A minibinder for a Helicobacter mustelae rhodanese-like domain

The target, from a rhodanese-like domain-containing protein of Helicobacter mustelae: MQVKALSPSEFVFKISSLMVIDTRNRVSFLSRHIKDSLNLQNYNLILNILDKNKIFKPVCFVCFSSRNAKKAAYQFVSLNPSYQHAYTYYLESSIMELDGLVEFVEFHSTNDFSSTISPIPPPPYLCHLSNQTTESNRPH

The starting binder, a 63-residue minibinder: QELSDAEQDEKLLKEFNEVMKKYVKDGKISAKKFKKIYKEFYKKYGITKKEAVLLFLLFLSDN

Backbone model:
Amino acid sequence: MQVKALSPSEFVFKISSLMVIDTRNRVSFLSRHIKDSLNLQNYNLILNILDKNKIFKPVCFVCFSSRNAKKAAYQFVSLNPSYQHAYTYYLESSIMELDGLVEFVEFHSTNDFSSTISPIPPPPYLCHLSNQTTESNRPH
Amino acid sequence: QELSDAEQDEKLLKEFNEVMKKYVKDGKISAKKFKKIYKEFYKKYGITKKEAVLLFLLFLSDN
């Protein structure tokens, strides 16, 4: 098994065939994350979920730091004799470079126009988390 | 509270399975009961709905 880097454009091309694992802290993930991605960090749990739910997709790690995503990919490969894919992937950029390129989900966003499900209160927002100069990164 | 993210996932899984063993009957649980359990786990662990459904399906496969 091998680790392979994906550029943002390669990631966009492959995303429908990937199981995306977000390695950021839980608060950052809940605030905003790639649709259908998981924030579970236990690699044996991830493998069991994929196997038992019959999800035949290779894993791709994403983070604020490509270095941390790369580290996670190598750790995952070292632990998984049952993993059936030739490659484990990681995004070779910050997840932030995917804004506007793939669908993101914002948990309990006030711009959710048709909120139909009783919202569960989110954890406290990280008001201090980011000094983002591109504050309006939300998809429609 | 100094658990690693992976250790936190193990604790989450253990507690989730214990609750599912209590309330799942014949491989079924009502949507209302599942939603109540999901809300409690979201509050404690911050799991998303997608993650909770996958953990539930994993529980069914193992039991």

The site included target Arg26 and Leu30, the loop from Asp36 to Asn42, and the helix from Leu45 to Asn53. The binder met it mainly with its first and third helices. All structures and outcomes here were predicted by computer, and none was tested experimentally. Each candidate carried replacements in the binder and was compared with the parent sequence, the best design up to that point.

The first candidate had phenylalanine in place of Tyr42 and leucine in place of Ala52. Its predicted hold on the target was far tighter, and it became the parent sequence. The second-helix ring at 42 stayed against target Leu30 and Phe107 but left Ile120, while position 52 had no lasting contact before or after. The binder settled differently, bringing its Leu55 against target Ile49. Shedding a hydroxyl may have suited the ring's nonpolar surroundings, though neither replacement was tested alone.

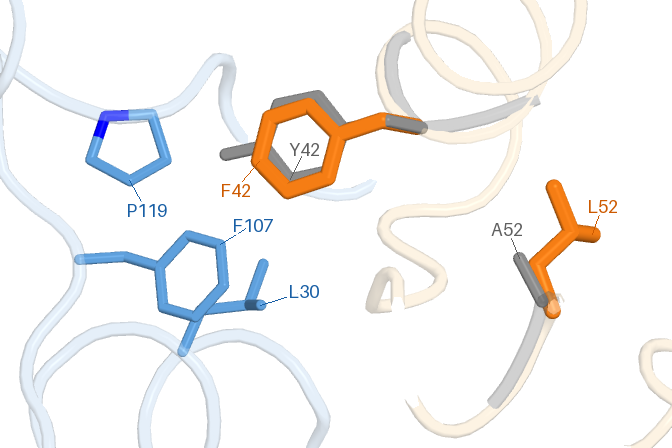
Phenylalanine at 42 and leucine at 52, with target Leu30, Phe107 and Pro119; old side chains are gray, new ones orange and target residues blue. Here and below, any dashes link polar atoms that lie close in one sampled model; a bond that most other predictions lack is treated as absent in the text.

With glutamine in place of Asp5 and tyrosine in place of Lys49, predicted association was favored over the parent sequence, and both were carried forward. Aspartate had only rested against target Gln41. Glutamine, which is longer and can donate hydrogen bonds, also bonded to the target's Asn39 side chain and the backbone of Arg26 and Asn39. Tyr49, on the third helix, reached target Pro123 where lysine had found no partner. Either could have contributed.

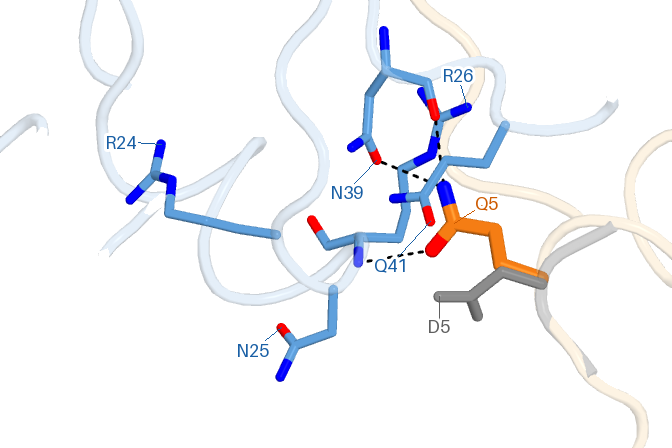
Glutamine in place of Asp5, with target Arg26, Asn39 and Gln41.

In silico, arginine in place of Lys28 and tryptophan in place of Tyr49 left affinity about the same, and neither was kept. The previously unengaged loop position 28 now grazed target Asn131. Tryptophan traded the contact with target Pro123 for glancing ones with Ile117 and Ile120, so the larger ring found no firm seat.

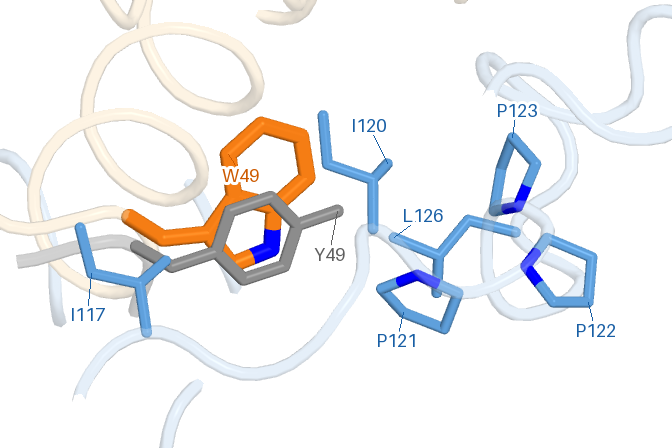
Tryptophan in place of Tyr49, with target Ile117, Ile120 and Pro123.

The candidate with glutamate in place of Gln5 and leucine in place of Phe42 was a far weaker predicted binder than the parent sequence. Glutamate stayed against target Gln41 but lost the hydrogen bonds, plausibly because a carboxylate cannot donate to backbone carbonyls. Phe42 had by now been lying against target Leu30, Thr110 and Phe113, and the smaller leucine kept only Phe113.

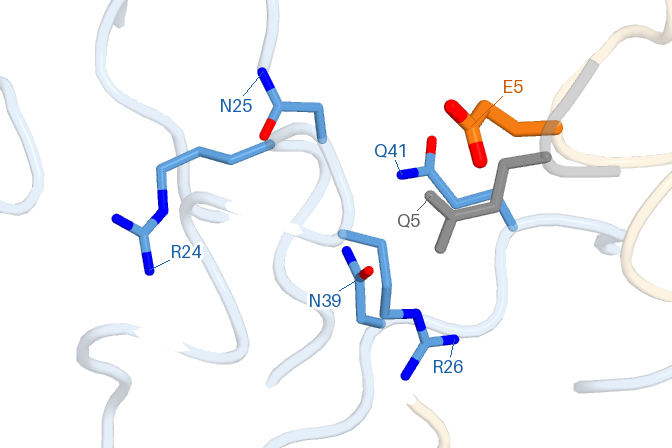
Glutamate in place of Gln5, with target Arg26, Asn39 and Gln41.

Glutamine in place of Gly27 and alanine in place of Ser61 were expected to make binding neither stronger nor weaker, and the parent sequence stood. Loop position 27 stayed clear of the target. Alanine sat more snugly than serine against target Lys52, without evident benefit.

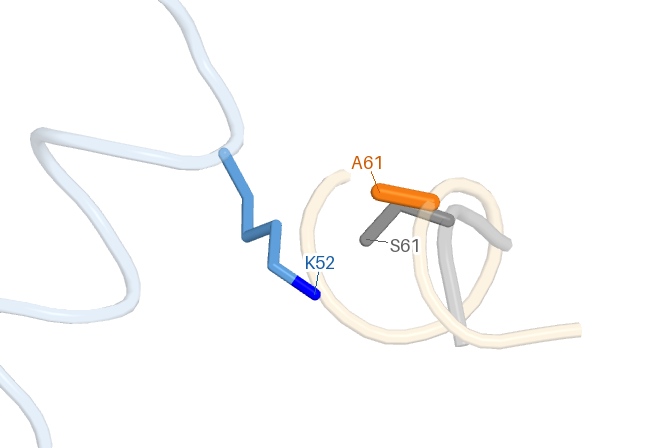
Alanine in place of Ser61, with target Lys52.

Next came phenylalanine in place of Gln5 and glycine in place of Leu57. The predicted hold was far looser. The ring touched target Gln41 but could not reproduce glutamine's hydrogen bonds, and glycine only brushed target Lys52 and Asn53, where leucine had leaned on Asn53. As the binder moved, its Leu54 gained a backbone hydrogen bond to target Asn53, but its first helix lost a hydrogen bond to target Asn42 and contact with Leu45.

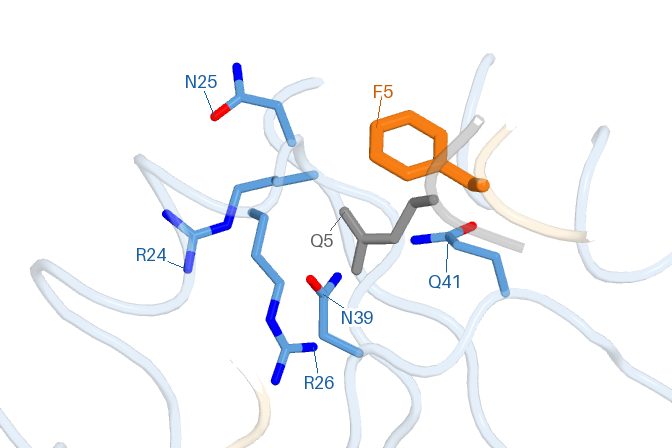
Phenylalanine in place of Gln5, with target Arg26, Asn39 and Gln41.

For the binder carrying arginine in place of Lys28, leucine in place of both Ser30 and Phe42, and glutamine in place of Leu58, predicted association was disfavored. Neither loop replacement engaged the target. Gln58 kept leucine's contacts with target Asn48 and Lys52 and added hydrogen bonds to Asn48 and the Ile49 backbone. However, position 42 lost target Thr110, and binder Lys50 left target Asp36 and Leu38. Leu42 had now featured in two weaker candidates, suggesting a preference for the ring.

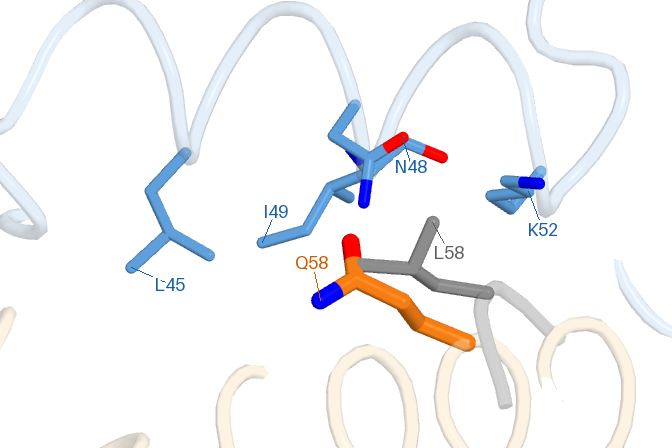
Glutamine in place of Leu58, with target Asn48, Ile49 and Lys52.

Serine in place of Asp9 and asparagine in place of Lys28 sharply lowered computed affinity, and the binder could not be placed reliably. Asp9, on the first helix, had lain against target Leu40 and Asn42 and hydrogen-bonded to the backbone of Gln41 and Asn42. A carboxylate is well suited to accepting bonds from backbone amides. Since Lys28 had no regular partner, losing the aspartate was the likelier cause.

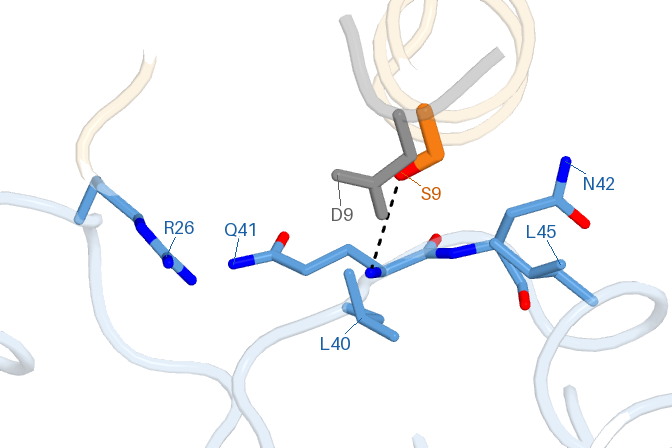
Serine in place of Asp9, with target Leu40, Gln41 and Asn42.

The variant with arginine in place of Lys50 and alanine in place of Ser61 was modelled as equivalent to the parent sequence and was set aside. Arginine kept lysine's contacts with target Asp36 and Leu38 and added a hydrogen bond to the Asp36 backbone, while alanine again met target Lys52. Either long, basic side chain appeared adequate at 50.

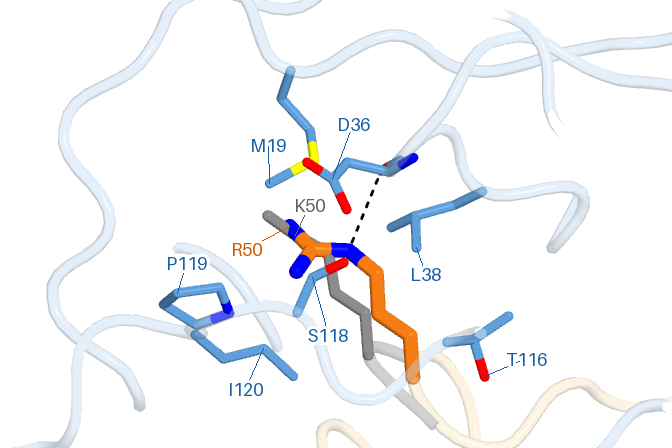
Arginine in place of Lys50, with target Asp36 and Leu38.

Phenylalanine in place of both Lys28 and Leu58, isoleucine in place of Tyr38 and threonine in place of Glu51 were expected to make binding much weaker. No trustworthy arrangement of the complex emerged. Glu51, on the third helix, had formed a salt bridge with target Arg26, touched Leu38 and Leu40, and hydrogen-bonded to the backbone of Asn39 and Leu40. Short, neutral threonine could hardly do all that. But binder Tyr38 had also rested on target Phe113 and Ile117, and binder Leu58 on target Asn48 and Lys52, so the cause was not isolated.

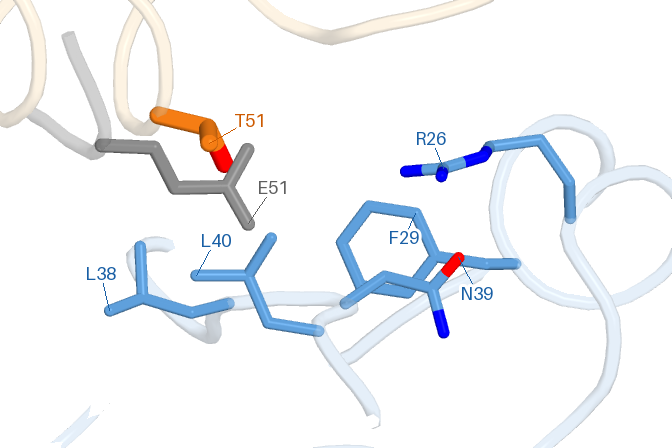
Threonine in place of Glu51, with target Arg26, Leu38, Asn39 and Leu40.

Another candidate had serine in place of Asp26 and alanine in place of Lys28. Its predicted hold was neither tighter nor looser, and it was not kept. Position 26 remained unengaged and alanine only skimmed target Tyr125 and Leu126, so this binder loop seemed to contribute little.

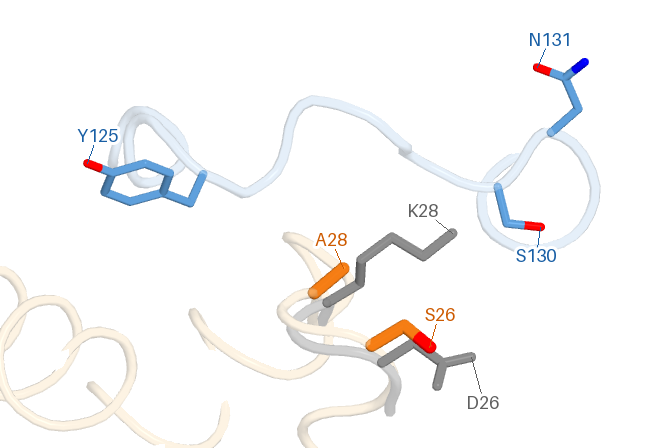
Alanine at 28 and serine at 26, with target Tyr125, Ser130 and Asn131.

With threonine in place of Ser4, asparagine in place of Lys35, glycine in place of Leu57 and alanine in place of Ser61, predicted association was favored, and this became the parent sequence. Position 4 stayed unengaged, position 35 exchanged a faint contact with target Ile120 for one with Pro119, and Ala61 met target Lys52. Glycine largely gave up target Asn53, while binder Leu54 moved against that residue and bonded to it through its backbone. Removing bulk may have allowed a closer approach, but no single replacement could be credited. Gly57 being tolerated here pointed to Phe5 as the problem in their earlier pairing.

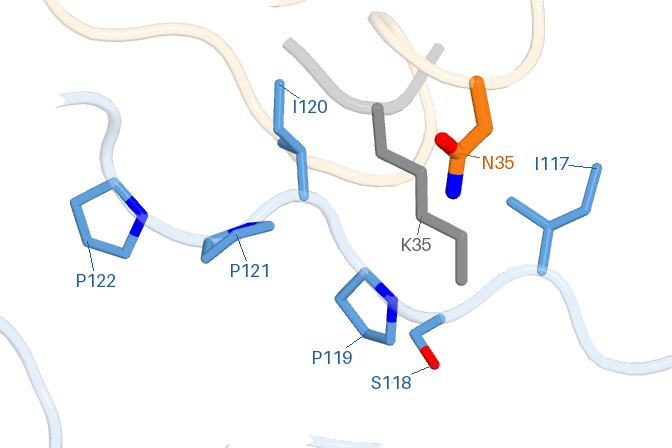
Asparagine in place of Lys35, with target Pro119 and Ile120.

In silico, phenylalanine in place of Asp9 and valine in place of Lys39 greatly reduced affinity, leaving no dependable model of the complex. Lys39, on the second helix, had only grazed target Phe113 and Ile117. The likelier cause was again position 9, where a bulky ring could not supply aspartate's hydrogen bonds to the target backbone.

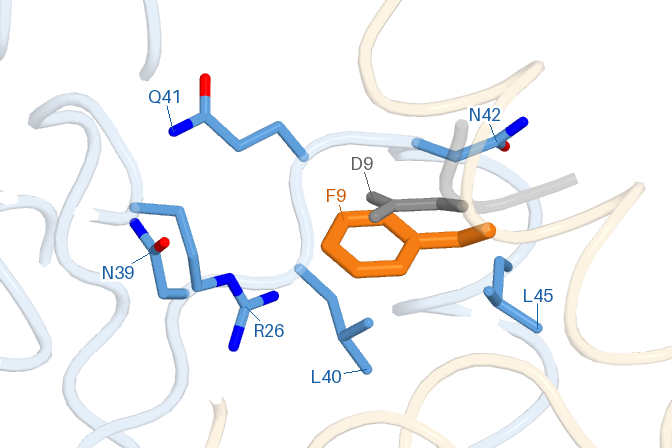
Phenylalanine in place of Asp9, with target Leu40, Gln41 and Asn42.

The variant with glutamate in place of Lys39, glycine in place of Glu51, methionine in place of Leu55 and serine in place of Ala61 was a far weaker predicted binder. Position 39 stayed marginal and position 61 stayed against target Lys52. Glycine lost Glu51's salt bridge and hydrogen bonds, and methionine only brushed target Ile49, where leucine had fitted against Leu45 and Ile49. Binder Asp9 took over the pairing with target Arg26 in the displaced complex, apparently without compensating.

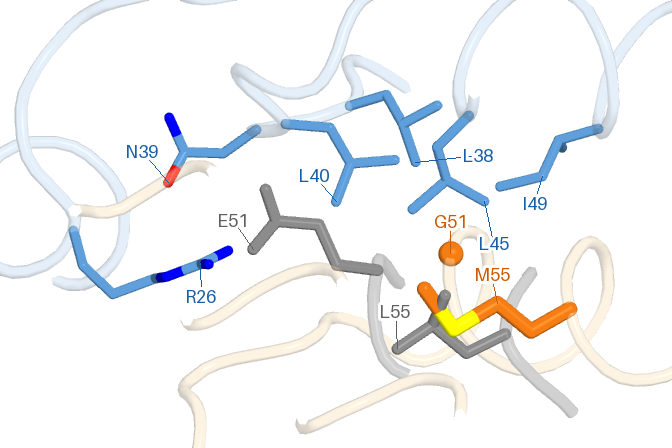
Glycine at 51 and methionine at 55, with target Arg26, Asn39, Leu40, Leu45 and Ile49.

There was little reason to expect different binding with glutamate in place of Gln8 and leucine in place of Lys39, and the parent sequence stood. Neither new side chain engaged the target, so lysine's light contact with target Phe113 and Ile117 seemed dispensable.

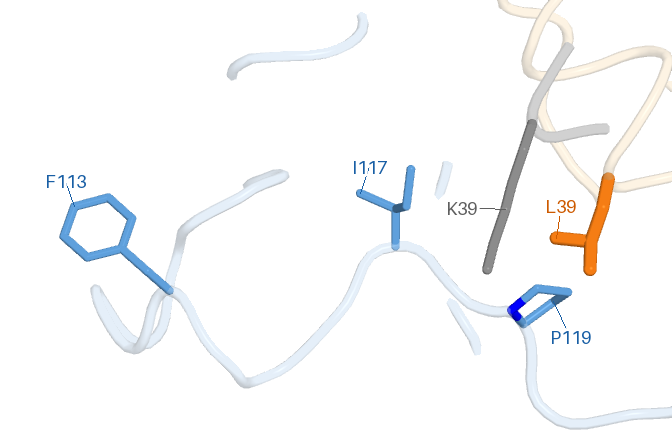
Leucine in place of Lys39, with target Phe113, Ile117 and Pro119.

The next candidate had tyrosine in place of Ala6, histidine in place of Lys50, phenylalanine in place of Leu55 and isoleucine in place of Leu60. Its predicted hold was looser, although each gained something. Tyr6 added target Gln41, His50 bonded to the target's Asp36 backbone, Phe55 added target Leu40, and Ile60 reached target Leu129. Meanwhile binder Glu51 lost its contact and hydrogen bond with target Leu40, perhaps crowded out by the ring at 55.

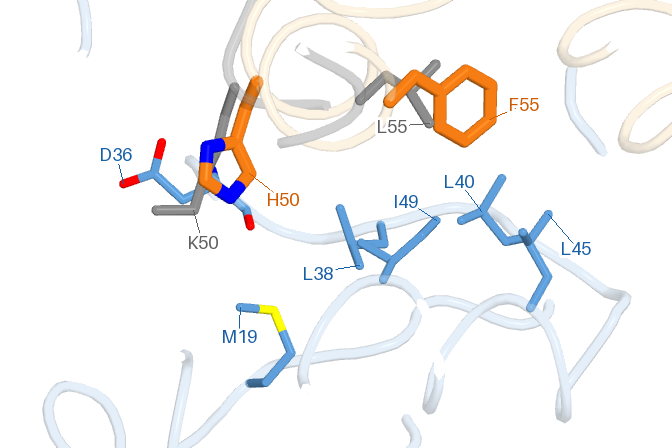
Histidine at 50 and phenylalanine at 55, with target Asp36, Leu40, Leu45 and Ile49.

For the binder carrying methionine in place of Leu12 and leucine in place of Lys39, predicted association was on par with the parent sequence, which was retained. Methionine just reached target Leu40 from a previously unengaged position, Leu39 again found no partner, and binder Leu58 slipped off target Asn48.

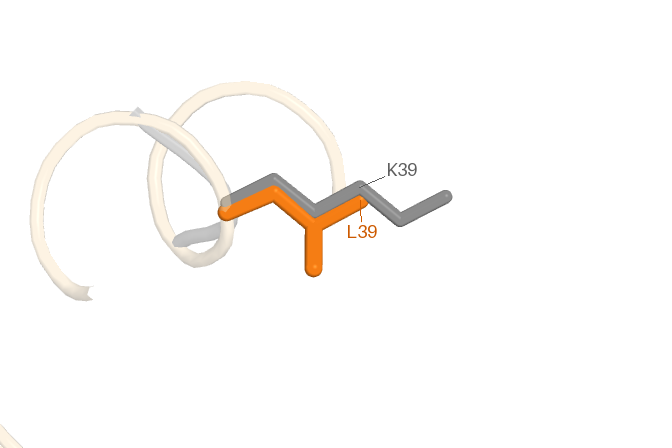
Leucine in place of Lys39, with no target residue near enough to draw.

Isoleucine in place of Leu13 and glutamate in place of Asp62 did not appreciably alter computed affinity and were not kept. The longer acid exchanged a faint contact with target Lys52 for a hydrogen bond to Asn48. Isoleucine only grazed target Leu45, which binder Leu55 also left, so gain and loss may have cancelled.

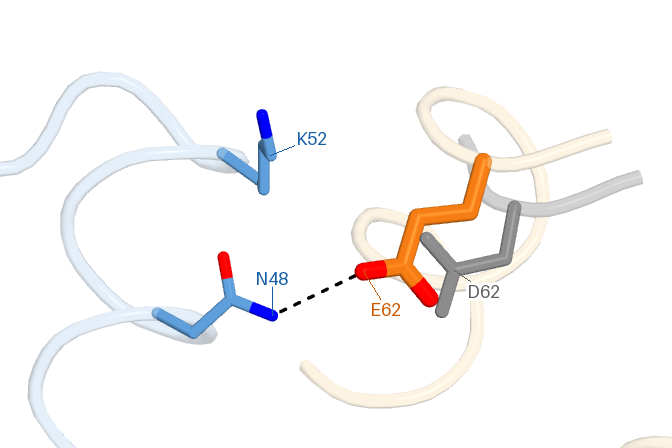
Glutamate in place of Asp62, with target Asn48 and Lys52.

The variant with leucine in place of both Glu10 and Ala31, tryptophan in place of Tyr38 and glutamate in place of Asp62 was modelled as an equivalent binder, leaving the parent sequence unchanged. Leu10 sat closer against target Asn42, position 31 stayed unengaged, and Glu62 again bonded to target Asn48. Tryptophan lost tyrosine's contacts with target Phe113 and Ile117, and binder Leu13 and Phe42 lost target Leu45 and Phe113, respectively. The contacts did not explain why this cost so little.

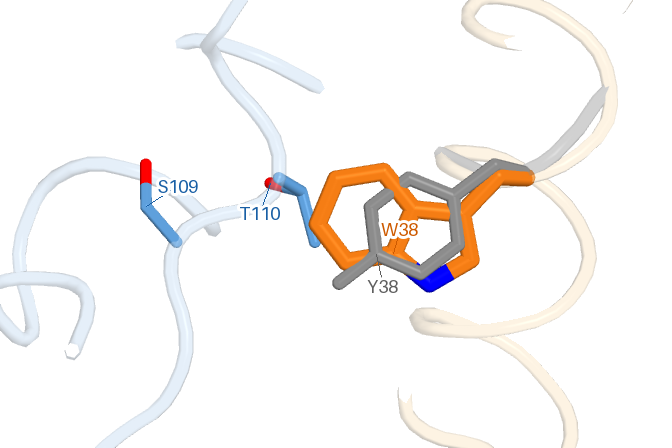
Tryptophan in place of Tyr38, with target Ser109 and Thr110.

The best design overall was the twelfth candidate: QELTQAEQDEKLLKEFNEVMKKYVKDGKISAKKFNKIYKEFFKKYGITYKELVLLFGLFLADN

It carried Thr4, Gln5, Asn35, Phe42, Tyr49, Leu52, Gly57 and Ala61. It was predicted to bind far better than the starting design, with a confidently modelled interface.

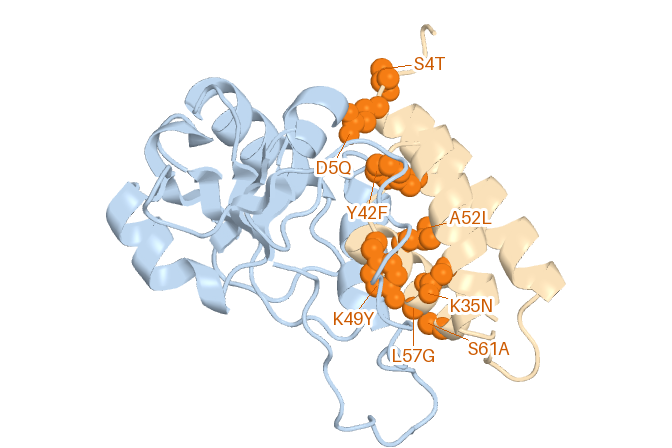
The final complex, with the target pale blue, the binder pale orange and side chains that differ from the start as orange spheres.

The predictions favored, above all, polar side chains matched to the target's loop from Asn39 to Asn42. On the binder, these were a hydrogen-bond-donating glutamine at 5, an aspartate at 9 facing the backbone of target Gln41 and Asn42, and a glutamate at 51 linking target Arg26 to the same loop. Every candidate that replaced one of these fared far worse, though always alongside other replacements.

Around them, the predictions favored phenylalanine at 42 against target Leu30 and Phe113, and leucines at 13, 54, 55 and 58 along the target helix from Leu45 to Asn53. Tyrosine at 49 ended up against target Ile120, lysine or arginine served at 50 beside target Asp36, and small residues were accommodated at 57 and 61. Binder positions 26 to 28, 39 and 62 offered little to gain. The modelled results argued against leucine at 42, against methionine or phenylalanine at 55, and against adding peripheral contacts at the expense of the central hydrogen bonds.